Designing a minibinder against a CheW-like domain

A tyrosine in a loop, with a lysine and an arginine nearby, marked the binding site on this CheW-like domain-containing protein from Campylobacterales. Neighbouring strands contributed several valines and a leucine.

Target sequence: MSDFIIFTINEAQYALDVSNIERIDQVPSLTPIPNSHAFLDGIMMYQGNTLKVLNFRKMTNAPGEEPVVSTQKLLIYRDNKGLFAIKVDSIKDITAFDPSSIKPYARSVTVGEYLLTRGVVEYKQSLVVVIDTVELPGDEAA

Starting binder, 66 residues: SSEREEKLKRQANAFLNQWRNQISPDDLEAVVDDIFDVLPKTPQFKKLKKKWKKKIDKMREKEEEQ

Computed backbone of the complex, before any changes:
Amino acid sequence: MSDFIIFTINEAQYALDVSNIERIDQVPSLTPIPNSHAFLDGIMMYQGNTLKVLNFRKMTNAPGEEPVVSTQKLLIYRDNKGLFAIKVDSIKDITAFDPSSIKPYARSVTVGEYLLTRGVVEYKQSLVVVIDTVELPGDEAA
Amino acid sequence: SSEREEKLKRQANAFLNQWRNQISPDDLEAVVDDIFDVLPKTPQFKKLKKKWKKKIDKMREKEEEQ
Repeated sequence: MSDFIIFTINEAQYALDVSNIERIDQVPSLTPIPNSHAFLDGIMMYQGNTLKVLNFRKMTNAPGEEPVVSTQKLLIYRDNKGLFAIKVDSIKDITAFDPSSIKPYARSVTVGEYLLTRGVVEYKQSLVVVIDTVELPGDEAA
Repeated sequence: SSEREEKLKRQANAFLNQWRNQISPDDLEAVVDDIFDVLPKTPQFKKLKKKWKKKIDKMREKEEEQ
């Protein structure tokens, strides 16, 4: 059994392993980064450090306008290189389920170069895409 | 029931429509197969899966024409 955070973009549901999430925060005022990657909304201060904020809607090519910022959440995400924040529409649930209940993809699928998805599961009558890894886009051209 | 199946159909379409231009047709077909394996095995979902397979075939044909 592993714990997962289930979050939304529009009606789409995604899951991230809780072991990769340091905490969930409200979205603060962000400082834009000139000439940064299109999927980065800017930076924020977190515990004395700056964190880049990844816009998950943009990374997944979600249609429609972003919801009101007061309803959005940040996932403070830890990978093997450090911390960054992921902005999502809302947090739906935090729950445990058996990793073996996840239908793994026949092969790994990377969406938009930065989102590696692991598989799918039906949870509480919803289709949930389980994420393996989220990578922070680079700032350089090419 | 009907509400669950309509929600699942909308969610499947949302993922596939958002991703179709960000992954290869071969990867999209694999994702379609895997998504529909976890969805109900009803005629409505089998028909939807076939529609996606046809869309992927058309995507491959356009790539060959380019």

All structures and binding outcomes here were predicted by computation, and none was measured. The binder's first helix lay across target Y14, L127 and V129. A loop passed over target V109 and V111, and the second helix met the tyrosine, target Y105, and its neighbours K103 and R107.

Trial 1 made D34->A in the second helix, and predicted binding was stronger. The aspartate had formed a salt bridge with target K103 and a hydrogen bond to the backbone of target A106. Alanine kept only the packing against target Y105, while new contacts appeared, including binder W19 with target Y14 and binder I35 with target L127. A small nonpolar group may have let the helices settle more closely. This design became the current lead.

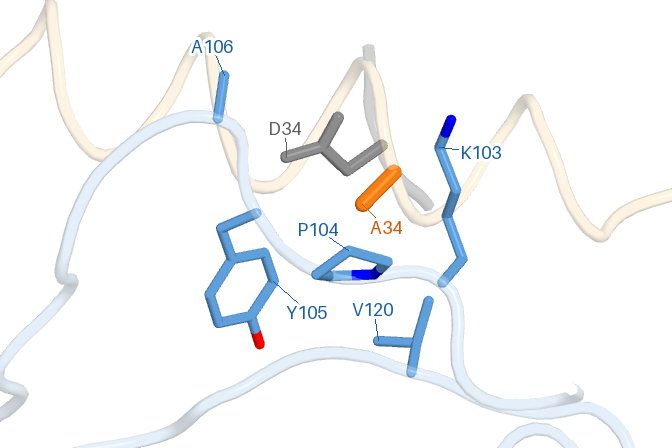
D34->A beside target K103, Y105 and A106, with the old side chain gray, the new one orange and target residues blue. Only one of the repeated predictions is pictured each time, with dashes for its possible hydrogen bonds; some don't hold up in repeat predictions, and the text doesn't count them.

Trial 2 combined W19->F in the first helix with D27->E in the second, and was predicted to be neutral. Phenylalanine still touched target V111 and V129 but no longer reached Y14 or T117. Glutamate traded a salt bridge with target R107 for a hydrogen bond to the backbone of target T110. Neither substitution was kept.

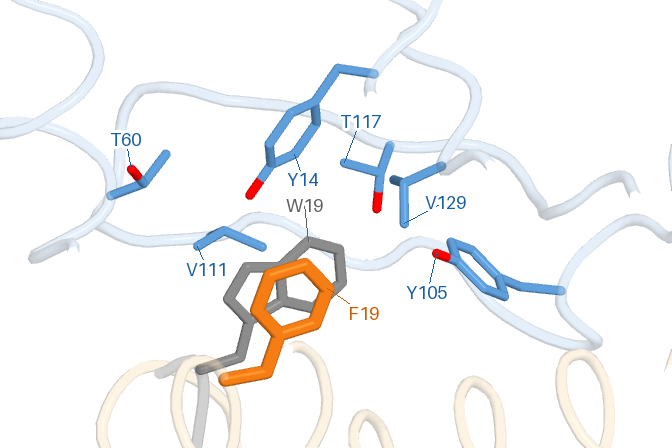
W19->F among target Y14, V111, T117 and V129.

In trial 3, D37->E in the second helix left predicted binding about the same. The longer acid rested against target K103 without the former salt bridge, and binder V38 gained contact with target V121 and E122. The bridge appeared dispensable, and the current lead stood.

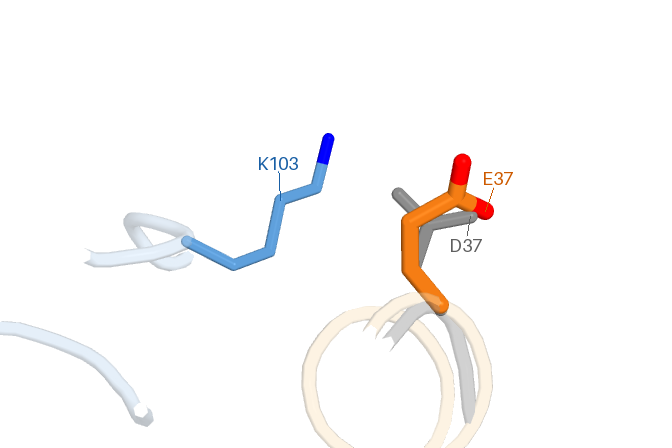
D37->E beside target K103.

Trial 4 introduced K7->M and F15->H in the first helix, a pair predicted to be harmless. Methionine lost the lysine's hydrogen bond to target S126. Histidine gave up contact with target L127 but hydrogen-bonded to target Y14 and the Q13 backbone. Polar gains may have balanced the losses, and the pair was not retained.

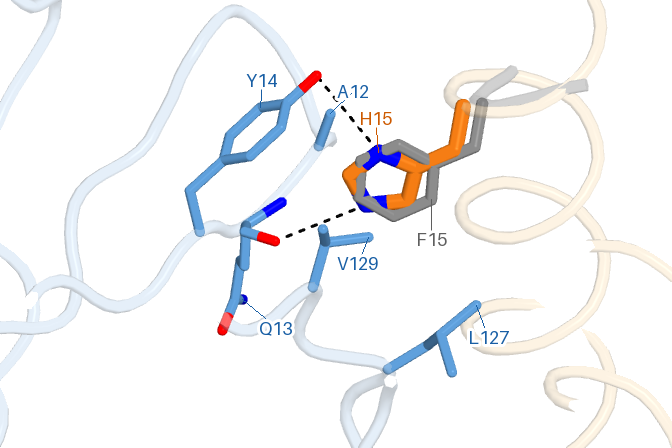
F15->H near target Q13, Y14, L127 and V129.

Trial 5, L8->F in the first helix, was predicted to be neutral. Leucine had lain against target S126 and L127, whereas the ring met target E122, Q125 and S126. Binder R4 lost its salt bridge to target E122. The extra bulk seemed merely to rearrange contacts, and leucine stayed.

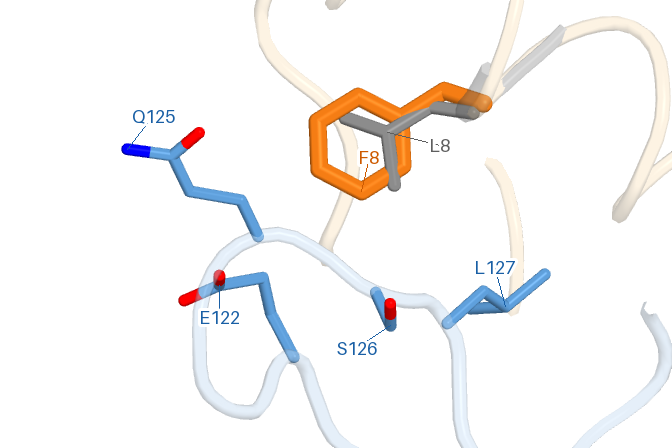
L8->F beside target E122, Q125, S126 and L127.

Trial 6 paired R10->N in the first helix with A30->K in the second, and predicted binding was weaker. Asparagine lost the salt bridge to target E11, and position 30 shifted its contact from target R107 to A106. Either removing a charge pair or placing a positive charge near the target's arginine could have been responsible. Both substitutions were dropped.

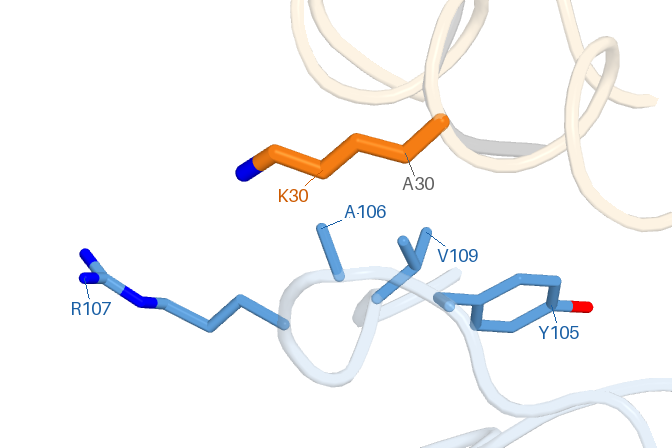
A30->K near target Y105, A106 and R107.

In trial 7, V31->M in the second helix was predicted to impair binding. Valine had touched both Y105 and V109 of the target, but methionine kept only Y105, and binder W19 lost contact with target V129. A short, branched side chain probably fitted this space better than a long, flexible one. Valine remained.

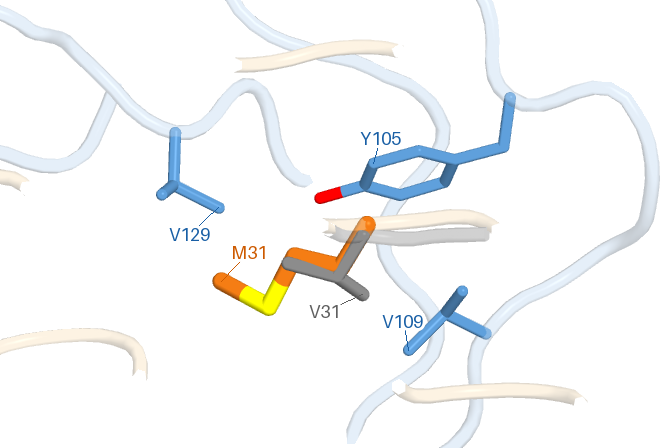
V31->M with target Y105, V109 and V129.

Trial 8 made F15->M in the first helix, with little change in predicted binding. The ring had covered target A12, Y14, L127 and V129, while methionine reached only V129. Binder Q18 and Q22 gained hydrogen bonds to target T60. An aromatic ring seemed unnecessary here, although the current lead was unchanged.

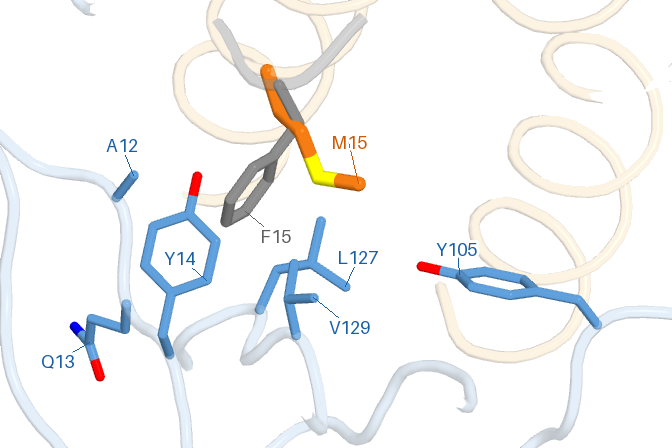
F15->M among target A12, Y14, L127 and V129.

Trial 9 brought V31->T and A34->N into the second helix, and predicted binding was much weaker. Threonine, shaped like valine but polar, lost contact with target V109. Asparagine added hydrogen bonds to the target backbone at K103 and P104. These may not have repaid the cost of burying polar groups beside target Y105, though neither substitution was tested alone. The pair was discarded.

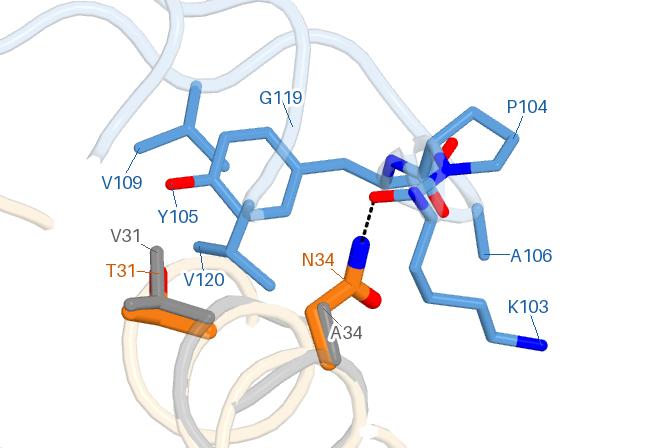
V31->T and A34->N near target K103, P104, Y105 and V109.

In trial 10, I23->H in the binder's loop was predicted to be strongly deleterious. Histidine preserved the contacts with target V109 and V111 and added a hydrogen bond to the backbone of target T110, while binder W19 lost target T117. The contacts alone did not explain so large an effect, but a polar ring plausibly suited the valines poorly. Isoleucine stayed.

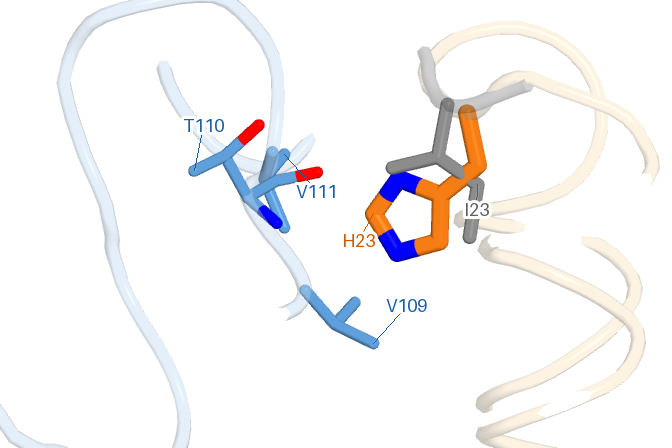
I23->H beside target V109, T110 and V111.

Trial 11 joined A34->W with D37->E in the second helix and was predicted to impair binding severely. Tryptophan reached beyond target Y105 to K103, S108, V109 and G119, and glutamate only grazed target K103. Binder V31 lost target Y105, and binder I35 lost target L127. Because D37->E alone had been neutral, the likely cause was the bulky tryptophan displacing its neighbours. Neither was adopted.

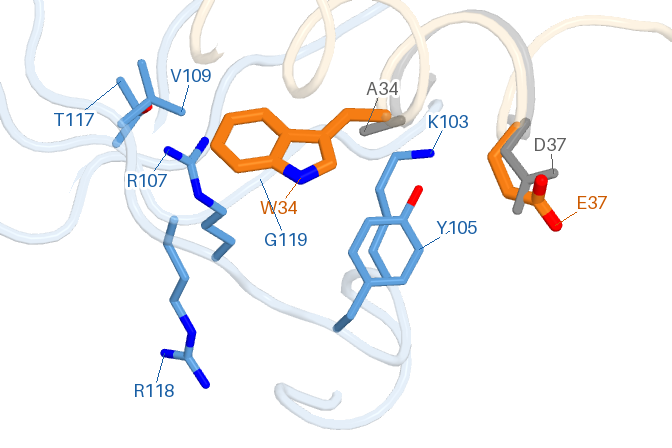
A34->W and D37->E near target K103, Y105, V109 and G119.

With I23->P in the loop, trial 12 gave far weaker predicted binding. Proline made no lasting contact with the target, giving up the packing on V109 and V111. Its constrained backbone may also have reshaped the loop, and it was set aside.

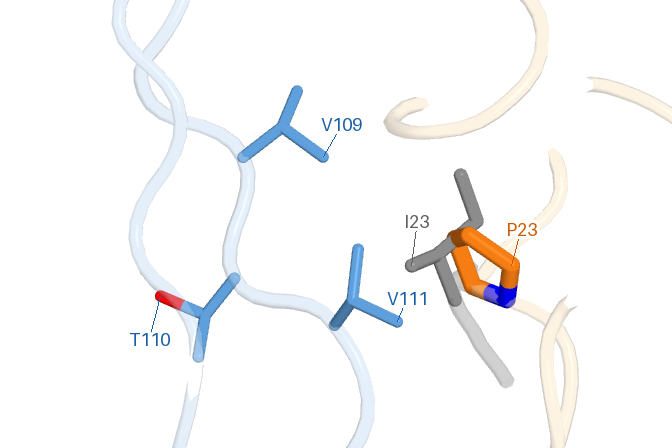
I23->P with target V109, T110 and V111.

Trial 13 combined R10->I in the first helix with I23->D in the loop, and was predicted to be very harmful. Isoleucine at position 10 touched target E11 but could not form the salt bridge. Aspartate lost hold of target V109 and V111, as might be expected of a charge facing a nonpolar patch. Both losses could have contributed, and the current lead stood.

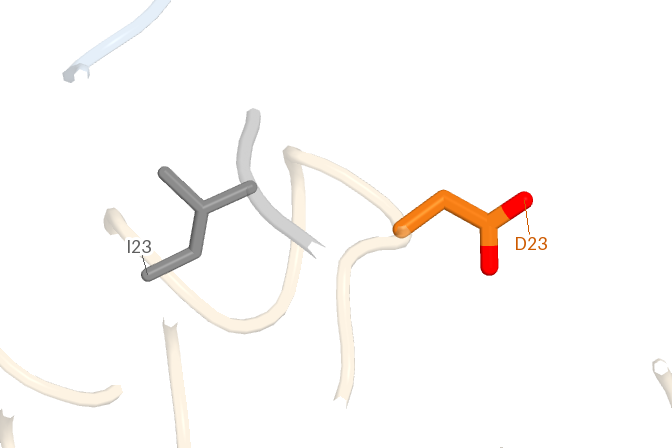
I23->D, with the old binder laid onto the new pose and no target residue near enough to draw.

Trial 14 placed F15->V and Q22->L in the first helix, and was predicted to improve binding. Of the ring's contacts, valine kept only target V129. Glutamine had rested on target V111 and G112, whereas leucine packed against target T60, N61 and V111 and formed a backbone-to-backbone hydrogen bond with G112. Binder W19 also gained a hydrogen bond to target Y14. Broader packing by leucine and extra room left by valine were both plausible reasons. The pair joined A34 in the current lead.

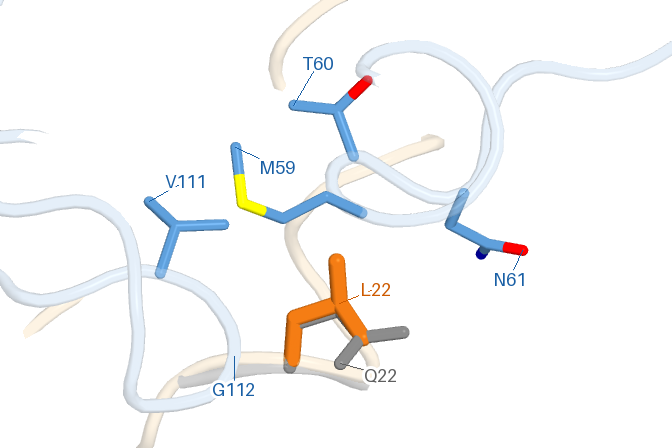
Q22->L among target T60, N61, V111 and G112.

In trial 15, I23->F in the loop and D27->E in the second helix made predicted binding much weaker. Phenylalanine still met target V109 and V111, but binder L22 lost its backbone hydrogen bond to target G112. Glutamate lost the salt bridge with target R107. Since D27->E had been tolerated in a different pairing, the ring was the likelier cause, though this was not isolated. Both were dropped.

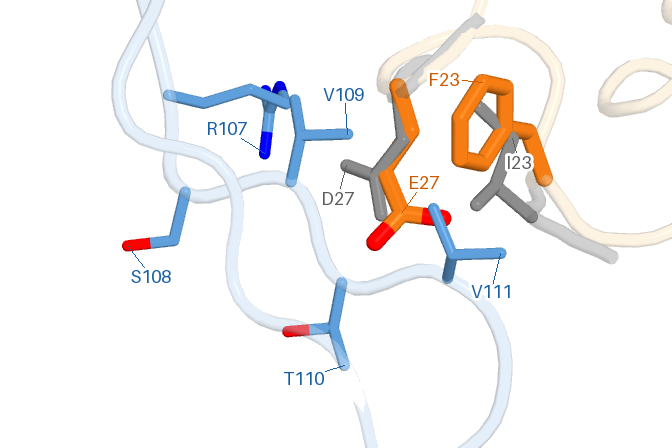
I23->F and D27->E beside target R107, V109, T110 and V111.

Trial 16 made D26->S and V38->E in the second helix, a combination predicted to be neutral. Serine, like the aspartate, merely brushed target R107. Position 38 lost target K103 but kept V120, reached V121 and E122, and hydrogen-bonded to the E122 backbone. The exchange appeared even, and neither substitution was carried forward.

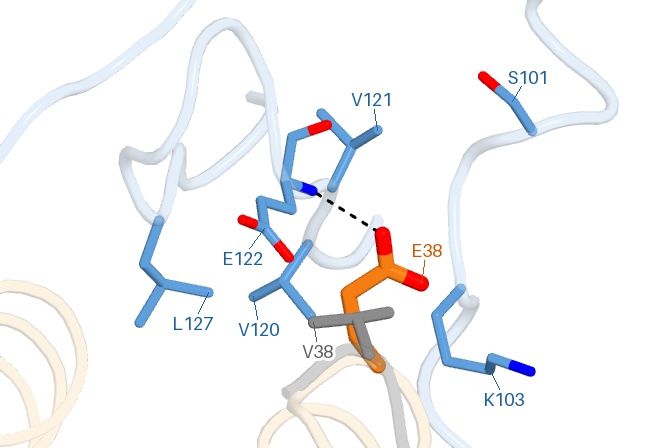
V38->E near target K103, V120, V121 and E122.

The best design was that of trial 14, carrying D34->A, F15->V and Q22->L. Its predicted binding was much stronger than that of the starting binder, and its interface was modelled with confidence.

Final binder: SSEREEKLKRQANAVLNQWRNLISPDDLEAVVDAIFDVLPKTPQFKKLKKKWKKKIDKMREKEEEQ

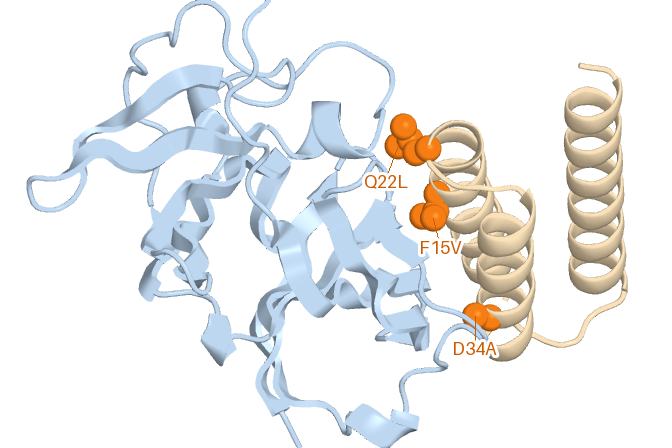
The final complex, with the target pale blue, the binder pale orange and the side chains from D34->A, F15->V and Q22->L as orange spheres.

Overall, the predictions favored aliphatic side chains of closely matched size against this target's nonpolar surface. They favored binder I23 on target V109 and V111, binder V31 against target Y105 and V109, and a small alanine at binder position 34 beside target Y105. Binder L22, reaching target T60 and V111, was favored together with V15. Binder W19 and the salt bridge from binder R10 to target E11 remained in the interface, although their separate importance was not established. Binder positions 7, 8, 15, 19, 26, 37 and 38 each tolerated a change, alone or in a pair. The predictions disfavored designs with a ring or an acid at position 23, a longer or polar residue at 31, or a bulky or polar residue at 34, even when the replacement added contacts or hydrogen bonds.